The target was methylated-DNA--protein-cysteine methyltransferase from Corynebacterium: MTPSFSGHAGAAPAVEELVALIPAGNVTTYGEVATVVGTGARYVGTVMRQSSGLPWWRVVRANGASHDADRARAHWQAEGIAFRGGRADLKRCGLDREDLRHLLAGQA

The starting nanobody, numbered sequentially along its chain, was: QVQLQESGGGLVQPGGSLRLSCAASGFTVNLYKMSWVRQAPGEGREWVSRILPGIDIAYYADSVKGRFTIARDNVKNTLYLLMDSLKSDDTAVYYCAREIYDAGSRDLYTYWGQGTQVTVSS

Structure prediction before any mutation:
Amino acid sequence: MTPSFSGHAGAAPAVEELVALIPAGNVTTYGEVATVVGTGARYVGTVMRQSSGLPWWRVVRANGASHDADRARAHWQAEGIAFRGGRADLKRCGLDREDLRHLLAGQA
Amino acid sequence: QVQLQESGGGLVQPGGSLRLSCAASGFTVNLYKMSWVRQAPGEGREWVSRILPGIDIAYYADSVKGRFTIARDNVKNTLYLLMDSLKSDDTAVYYCAREIYDAGSRDLYTYWGQGTQVTVSS
């Protein structure tokens, strides 16, 4: 059974808090955010698609794809995020769960 | 060719300070996660500090937090480790390294320098 996170936004504040900490010029994946928060990658994607005030372009699929490639590319260019073929270059600018945990710890 | 050259090590008394440098060629330091890693005699390598690409956000191992500062100079394409309040436990060869993102692998470093020796003793 695949859990649904739609309409059950208990993890939404935690996802939003973490994503807001991702610095310009850097990206991470739905999976890394999900791992740190303790929720599902699909739910993180839902939060990103519904966001209007979060840096959603800094959170991408494992292959570097954004849910809105055209708008993401403009943001990536402005921030100096490396990208190729409409996909962010996670090898150069990817943040993993250890990076994300350090960002959260700095919020003490 | 990608090259990293560490320098600035030496002998220093406890409580002393040093600045290590890592001159990089063949790539732009600002575009990669960069780290300092150290290896004490007879021990494995220990991660010391990391700086994020494109921004001055940095992290430190607990053993050096509050005493060490990682920085970069984008004009000189050089990474620094400013070390204060040095202790005998800081004695090691210090390496700078270029990291690669890999959420599923433990191979975090693609290129290494040759290292510079730091010795803290009275």

Every structure and binding effect described here was predicted by computation, not measured.

The first step was Lys33His in the binder's CDR1, where lysine formed a salt bridge with target Asp99. Predicted binding was weaker, and the nanobody could not be placed reliably. Histidine, shorter and mostly uncharged, probably could not maintain the bridge.

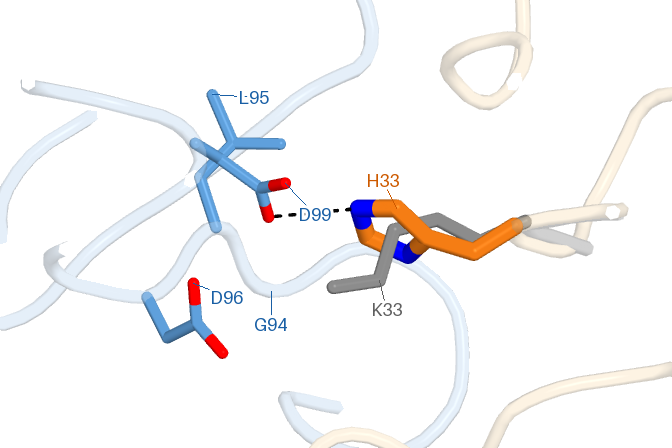
Lys33His near target Asp96 and Asp99, with the old side chain in gray, the new in orange and target residues in blue. Each close-up shows one of several predicted models, with close polar atoms joined by dashes; a bond that most other predictions lack is treated as absent in the text.

Pro53Arg, in CDR2, replaced a proline that rested against target Asn26 and Cys93 and hydrogen-bonded to Asn26 through its backbone. The modelled interface improved greatly, and this became the baseline. Arginine kept that bond, lay along target Arg92 and Cys93, and added hydrogen bonds to the backbone of target Gly25 and Gly80. Its long side chain, tipped with donors, likely satisfied loop carbonyls that proline could not.

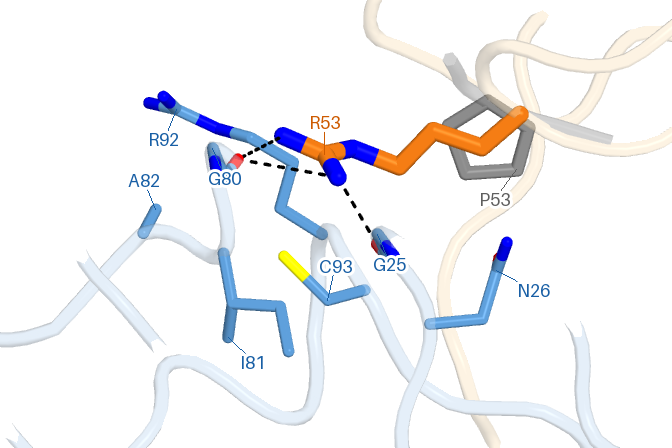
Pro53Arg among target Gly25, Asn26, Gly80, Arg92 and Cys93.

Lys33Asn returned to the lysine paired with target Asp99. It was computed to be highly unfavorable, with no dependable binding arrangement. A short, neutral amide was presumably a poor partner for the aspartate.

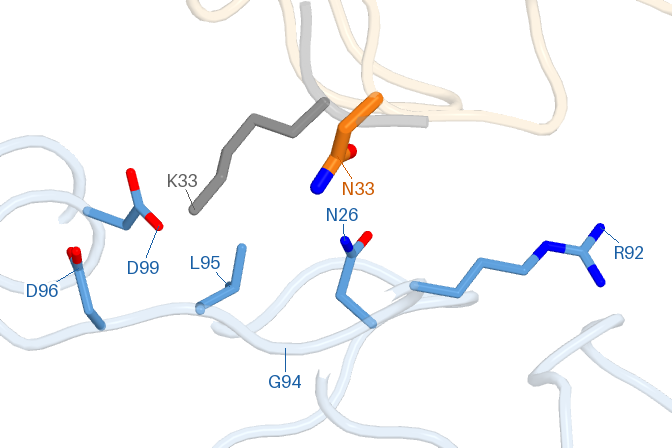
Lys33Asn with target Gly94, Asp96 and Asp99.

Arg53Tyr exchanged the arginine bonded to the backbone of target Gly25 and Gly80 for an aromatic residue. The modelled interface deteriorated. Tyrosine occupied the same site and bonded to Gly80 but merely touched Gly25, suggesting that a hydroxyl could do only part of arginine's job.

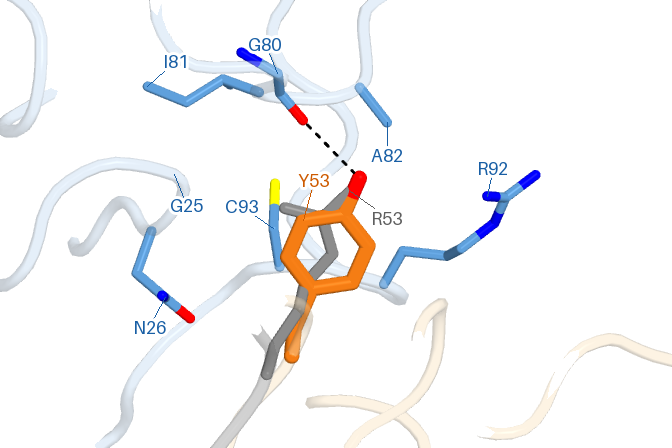
Arg53Tyr beside target Gly25, Asn26 and Gly80.

In CDR3, Tyr101Met replaced a residue that lay against target Glu32, Leu90, Lys91 and Gly94 through Asp96, with a backbone hydrogen bond to Lys91. Predicted binding was much weaker. Methionine kept that bond and most neighbors but lost the packing against Lys91. A flexible chain probably filled this site less well than a flat ring.

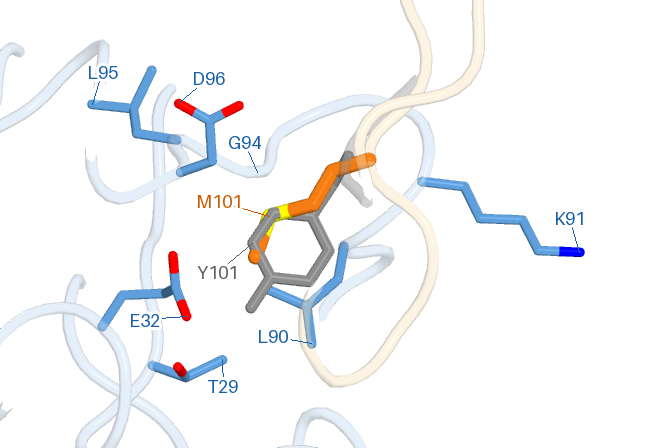
Tyr101Met among target Glu32, Leu90, Lys91 and Asp96.

The next step combined Tyr32Ser, Arg53Pro and Tyr101Phe. The old residues touched, respectively, target Arg92, the Gly25 and Gly80 loops, and the site around Leu90. Together the edits were predicted to be strongly deleterious. Ser32 made no lasting contact, Pro53 lacked the glycine bonds, and Phe101 retained only target Glu32 and Asp96. The loss could not be assigned to any one edit.

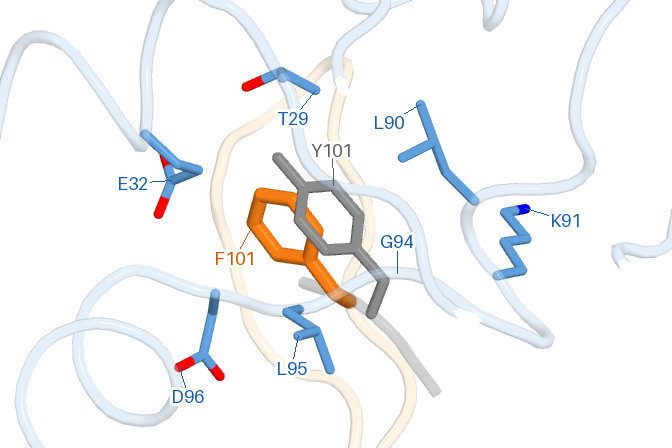
Tyr101Phe with target Glu32, Leu90 and Asp96.

Tyr101Asp put a small acid in place of the ring lying against target Glu32, Leu90 and Asp96. This was computed to be very unfavorable, and no convincing complex emerged. Lost packing and repulsion from the target's acids were both plausible causes.

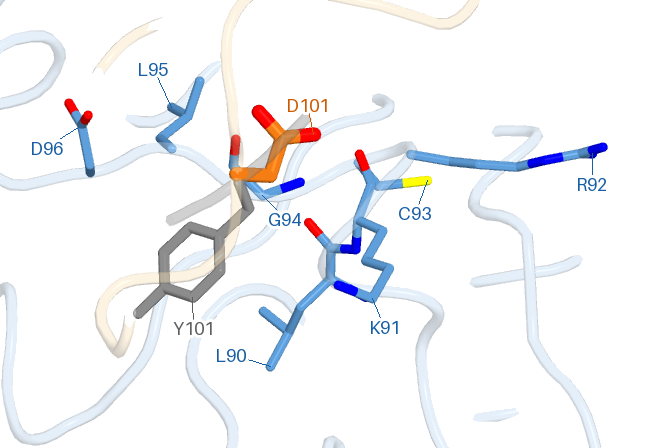
Tyr101Asp near target Leu90, Lys91 and Asp96.

Arg50Asn shortened a CDR2 residue that only grazed target Asp99 in the baseline. The modelled interface deteriorated sharply. Asparagine also grazed Asp99, but binder Tyr59 lost its hydrogen bond to that residue. Arginine may have positioned the tyrosine and supplied useful charge nearby.

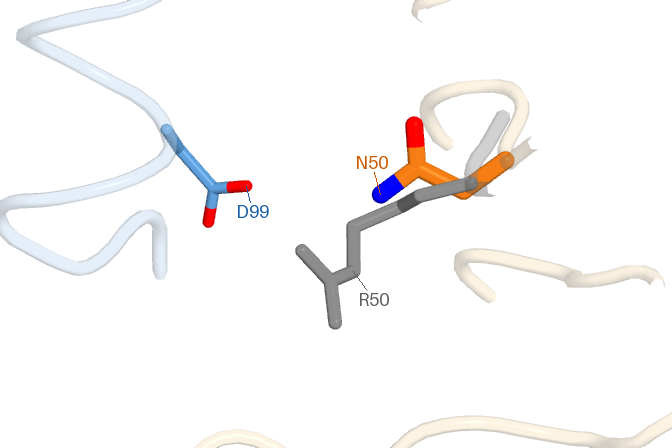
Arg50Asn and target Asp99.

Leu31Asp changed a CDR1 leucine that made only glancing contact with target Arg92. Predicted binding was stronger, and the edit joined Arg53 in the baseline. Aspartate was just as peripheral, while binder Tyr101 gained a hydrogen bond to target Glu32. Binder Arg53 now sat close to the like charge of target Arg92, so an added negative charge may have suited this positive neighborhood.

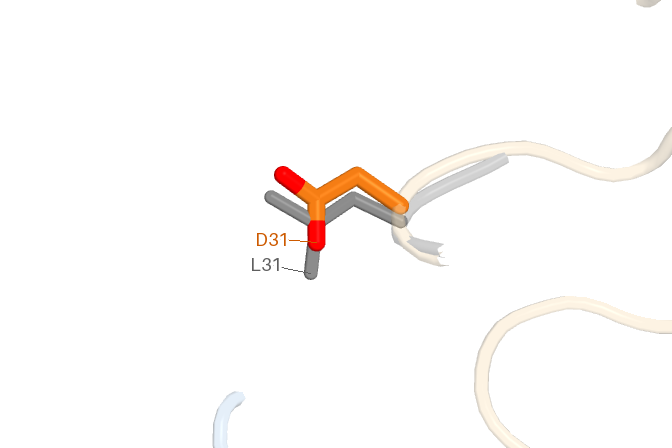
Leu31Asp, with no target residue near enough to be drawn.

Ile55Leu, Tyr59His and Tyr101Phe came together. Ile55 touched target Pro23, Tyr59 bonded to target Asp99 and leaned on His102, and Tyr101 bonded to target Glu32. The combination was computed to be unfavorable. Leu55 and Phe101 preserved their packing and His59 met target His102 and Leu103, but the tyrosines' side-chain hydrogen bonds were gone. That may have contributed, though this step could not separate the edits.

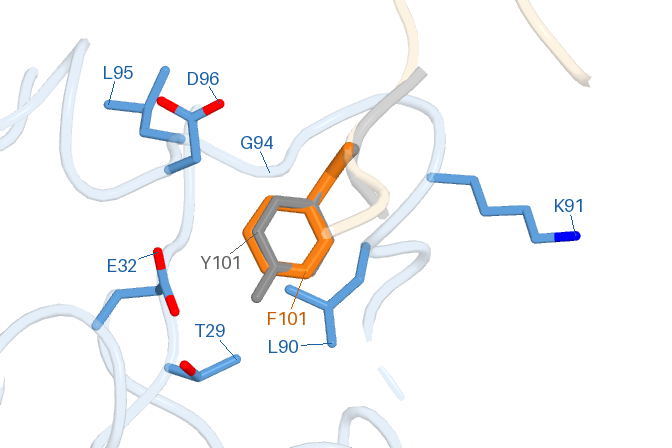
Tyr101Phe among target Thr29, Glu32, Leu90 and Lys91.

Arg50Lys, Arg53Ile and Tyr59Asp reworked CDR2, where Arg50 brushed target Asp99, Arg53 bonded to the target's glycines, and Tyr59 engaged target Asp99 and His102. Predicted binding was far weaker. Lys50 formed a salt bridge with Asp99, Asp59 bonded to His102, and binder Asp31 paired with target Arg92. These gains apparently could not offset losing the side-chain bonds of Arg53 and Tyr59.

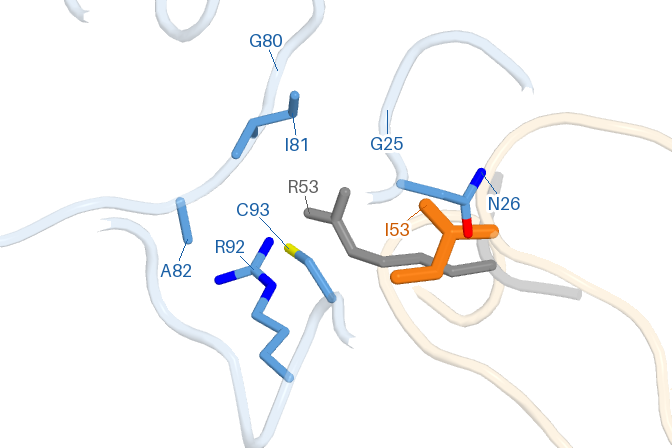
Arg53Ile beside target Gly25, Asn26, Gly80 and Cys93.

Lys33Pro replaced a lysine that now bonded to the backbone of target Gly94 as well as pairing with Asp99. The edit was predicted to be severely deleterious. Proline only skimmed target Arg92, and binder Tyr101 lost its hold on target Lys91. Binder Arg50 picked up a salt bridge to Asp99, but this seemed no substitute for the lysine.

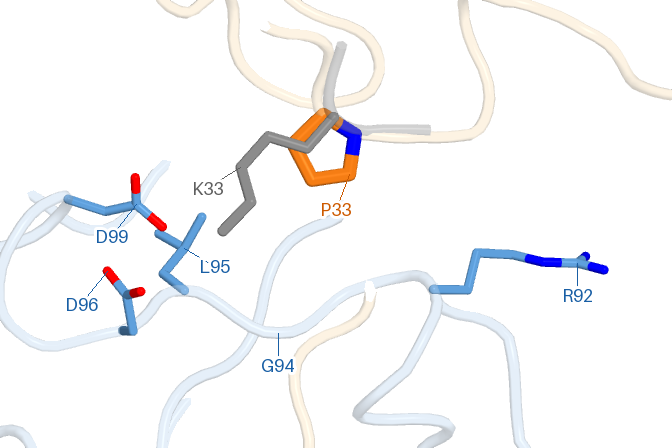
Lys33Pro with target Arg92, Gly94 and Asp99.

Another step joined Lys33Asn, Arg53Ile and Ile57Val, altering the partners of target Asp99, of Gly25 and Gly80, and of Pro23 and Leu103. It was computed to be highly unfavorable, and the nanobody's position became uncertain. Lys33Asn alone had behaved similarly, so the result said little about the other edits.

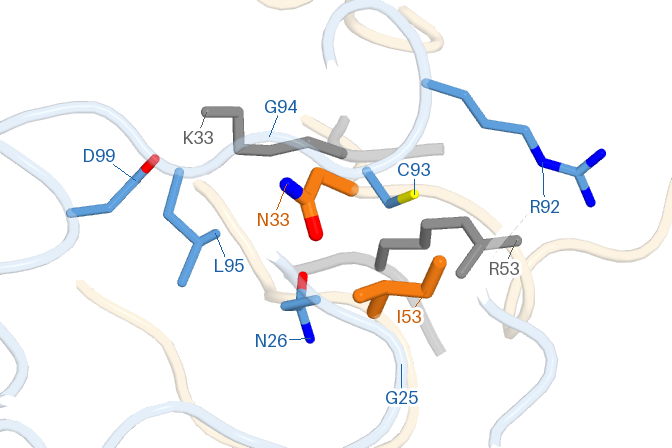
Arg53Ile and Lys33Asn near target Gly25, Asn26, Gly94 and Asp99.

Tyr32Phe, Lys33Arg and Arg50Tyr changed a tyrosine hydrogen-bonded to target Arg92, the lysine bridging to target Asp99, and the arginine at that aspartate's edge. Predicted binding was much weaker, with no trustworthy geometry to explain why. Keeping a positive charge at position 33 was not enough in this combination.

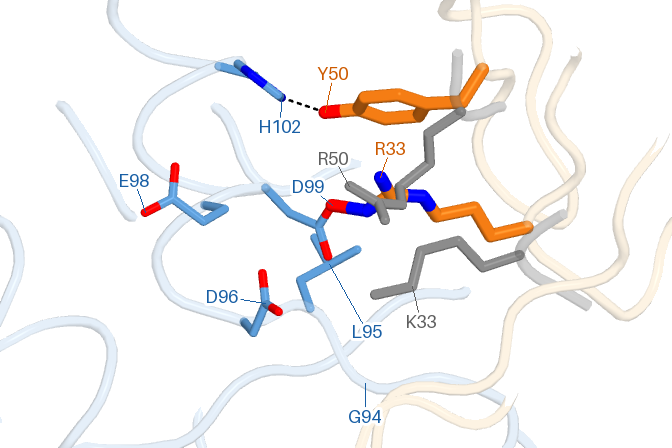
Lys33Arg and Arg50Tyr with target Asp96, Glu98, Asp99 and His102.

Ile55Thr was combined with Leu108Ser and Thr110Asp in CDR3. Ile55 rested on target Pro23, Leu108 scarcely reached target Asp96, and Thr110 had no regular partner. The set was predicted to be beneficial and entered the baseline. Thr55 still touched Pro23, while Ser108 and Asp110 made no persistent contact. Binder Leu52 gained packing against target Asp99, and binder Tyr59 bonded to that aspartate's backbone, although binder Glu99 came near the like charge of target Asp96. A subtle resettling may have helped, but the contacts singled out no edit.

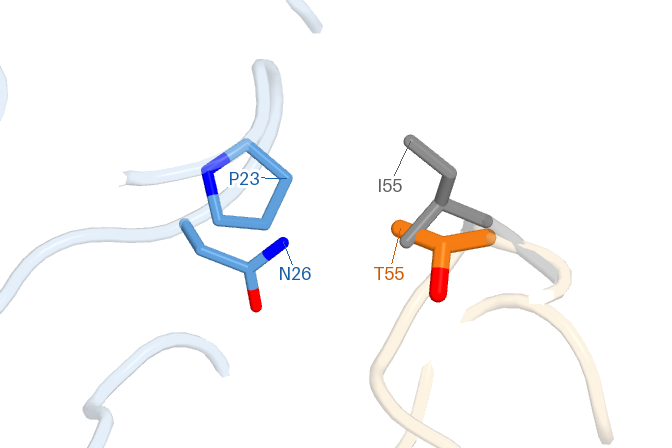
Ile55Thr beside target Pro23 and Asn26.

Arg53Pro restored the starting residue in place of the arginine that bonded to target Gly25 and Gly80 and lay along Arg92 and Cys93. The modelled interface deteriorated. Proline contacted only target Asn26, and a new salt bridge between binder Asp31 and target Arg92 apparently did not make up for arginine's reach.

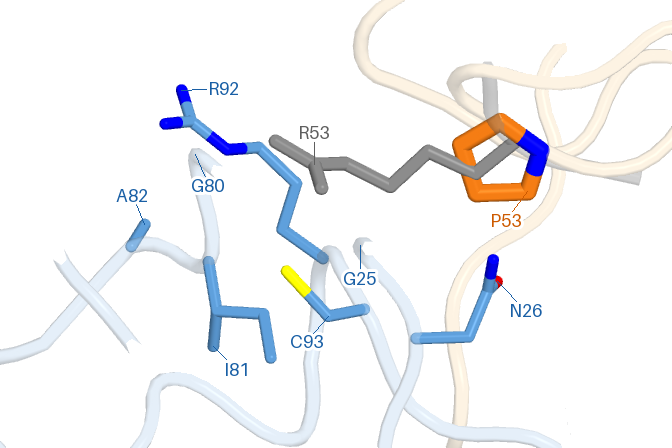
Arg53Pro among target Gly25, Asn26, Gly80 and Arg92.

Tyr101Phe, now on its own, removed the hydroxyl from the ring that bonded to target Glu32 and nestled against Leu90, Lys91 and Gly94 through Asp96. It was predicted to be roughly neutral, and the baseline kept tyrosine. Phenylalanine lost the Glu32 hydrogen bond but retained the packing and the backbone bond to Lys91, and also touched target Thr29. The ring seemed to matter more than its hydroxyl.

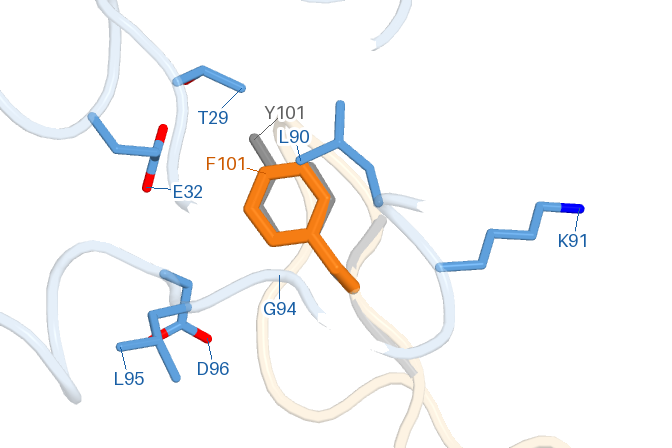
Tyr101Phe with target Thr29, Glu32, Lys91 and Asp96.

The best design carried Leu31Asp, Pro53Arg, Ile55Thr, Leu108Ser and Thr110Asp, and its predicted binding was far stronger than that of the start: QVQLQESGGGLVQPGGSLRLSCAASGFTVNDYKMSWVRQAPGEGREWVSRILRGTDIAYYADSVKGRFTIARDNVKNTLYLLMDSLKSDDTAVYYCAREIYDAGSRDSYDYWGQGTQVTVSS

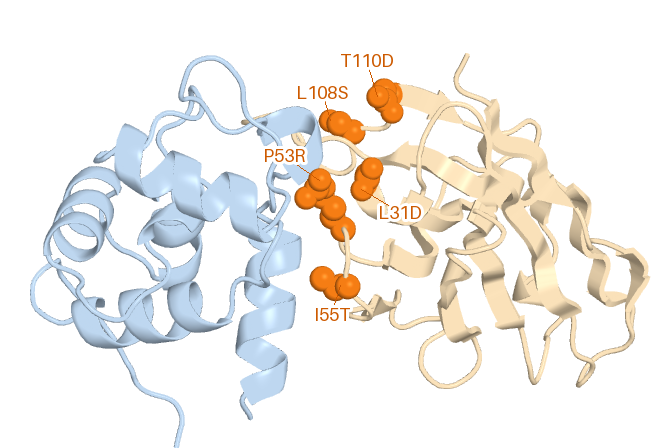
The final complex, with the target in pale blue, the binder in pale orange and side chains that differ from the start as orange spheres.

Against this target, the predictions favored an interface built on binder positions 33, 53 and 101: lysine at 33 to pair with target Asp99, arginine at 53 to reach the backbone of target Gly25 and Gly80, and an aromatic ring at 101, tyrosine or phenylalanine, against target Leu90, Lys91 and their neighbors. Binder Arg50 was preferred to asparagine despite its light contact, and Tyr59 appeared to support the Asp99 site, though it was changed only in combinations.

At the rim, the predictions favored aspartate at 31 and, as a group, polar residues at 55, 108 and 110. They argued against short or uncharged residues at 33, proline or tyrosine at 53, and a flexible or acidic side chain in place of the ring at 101.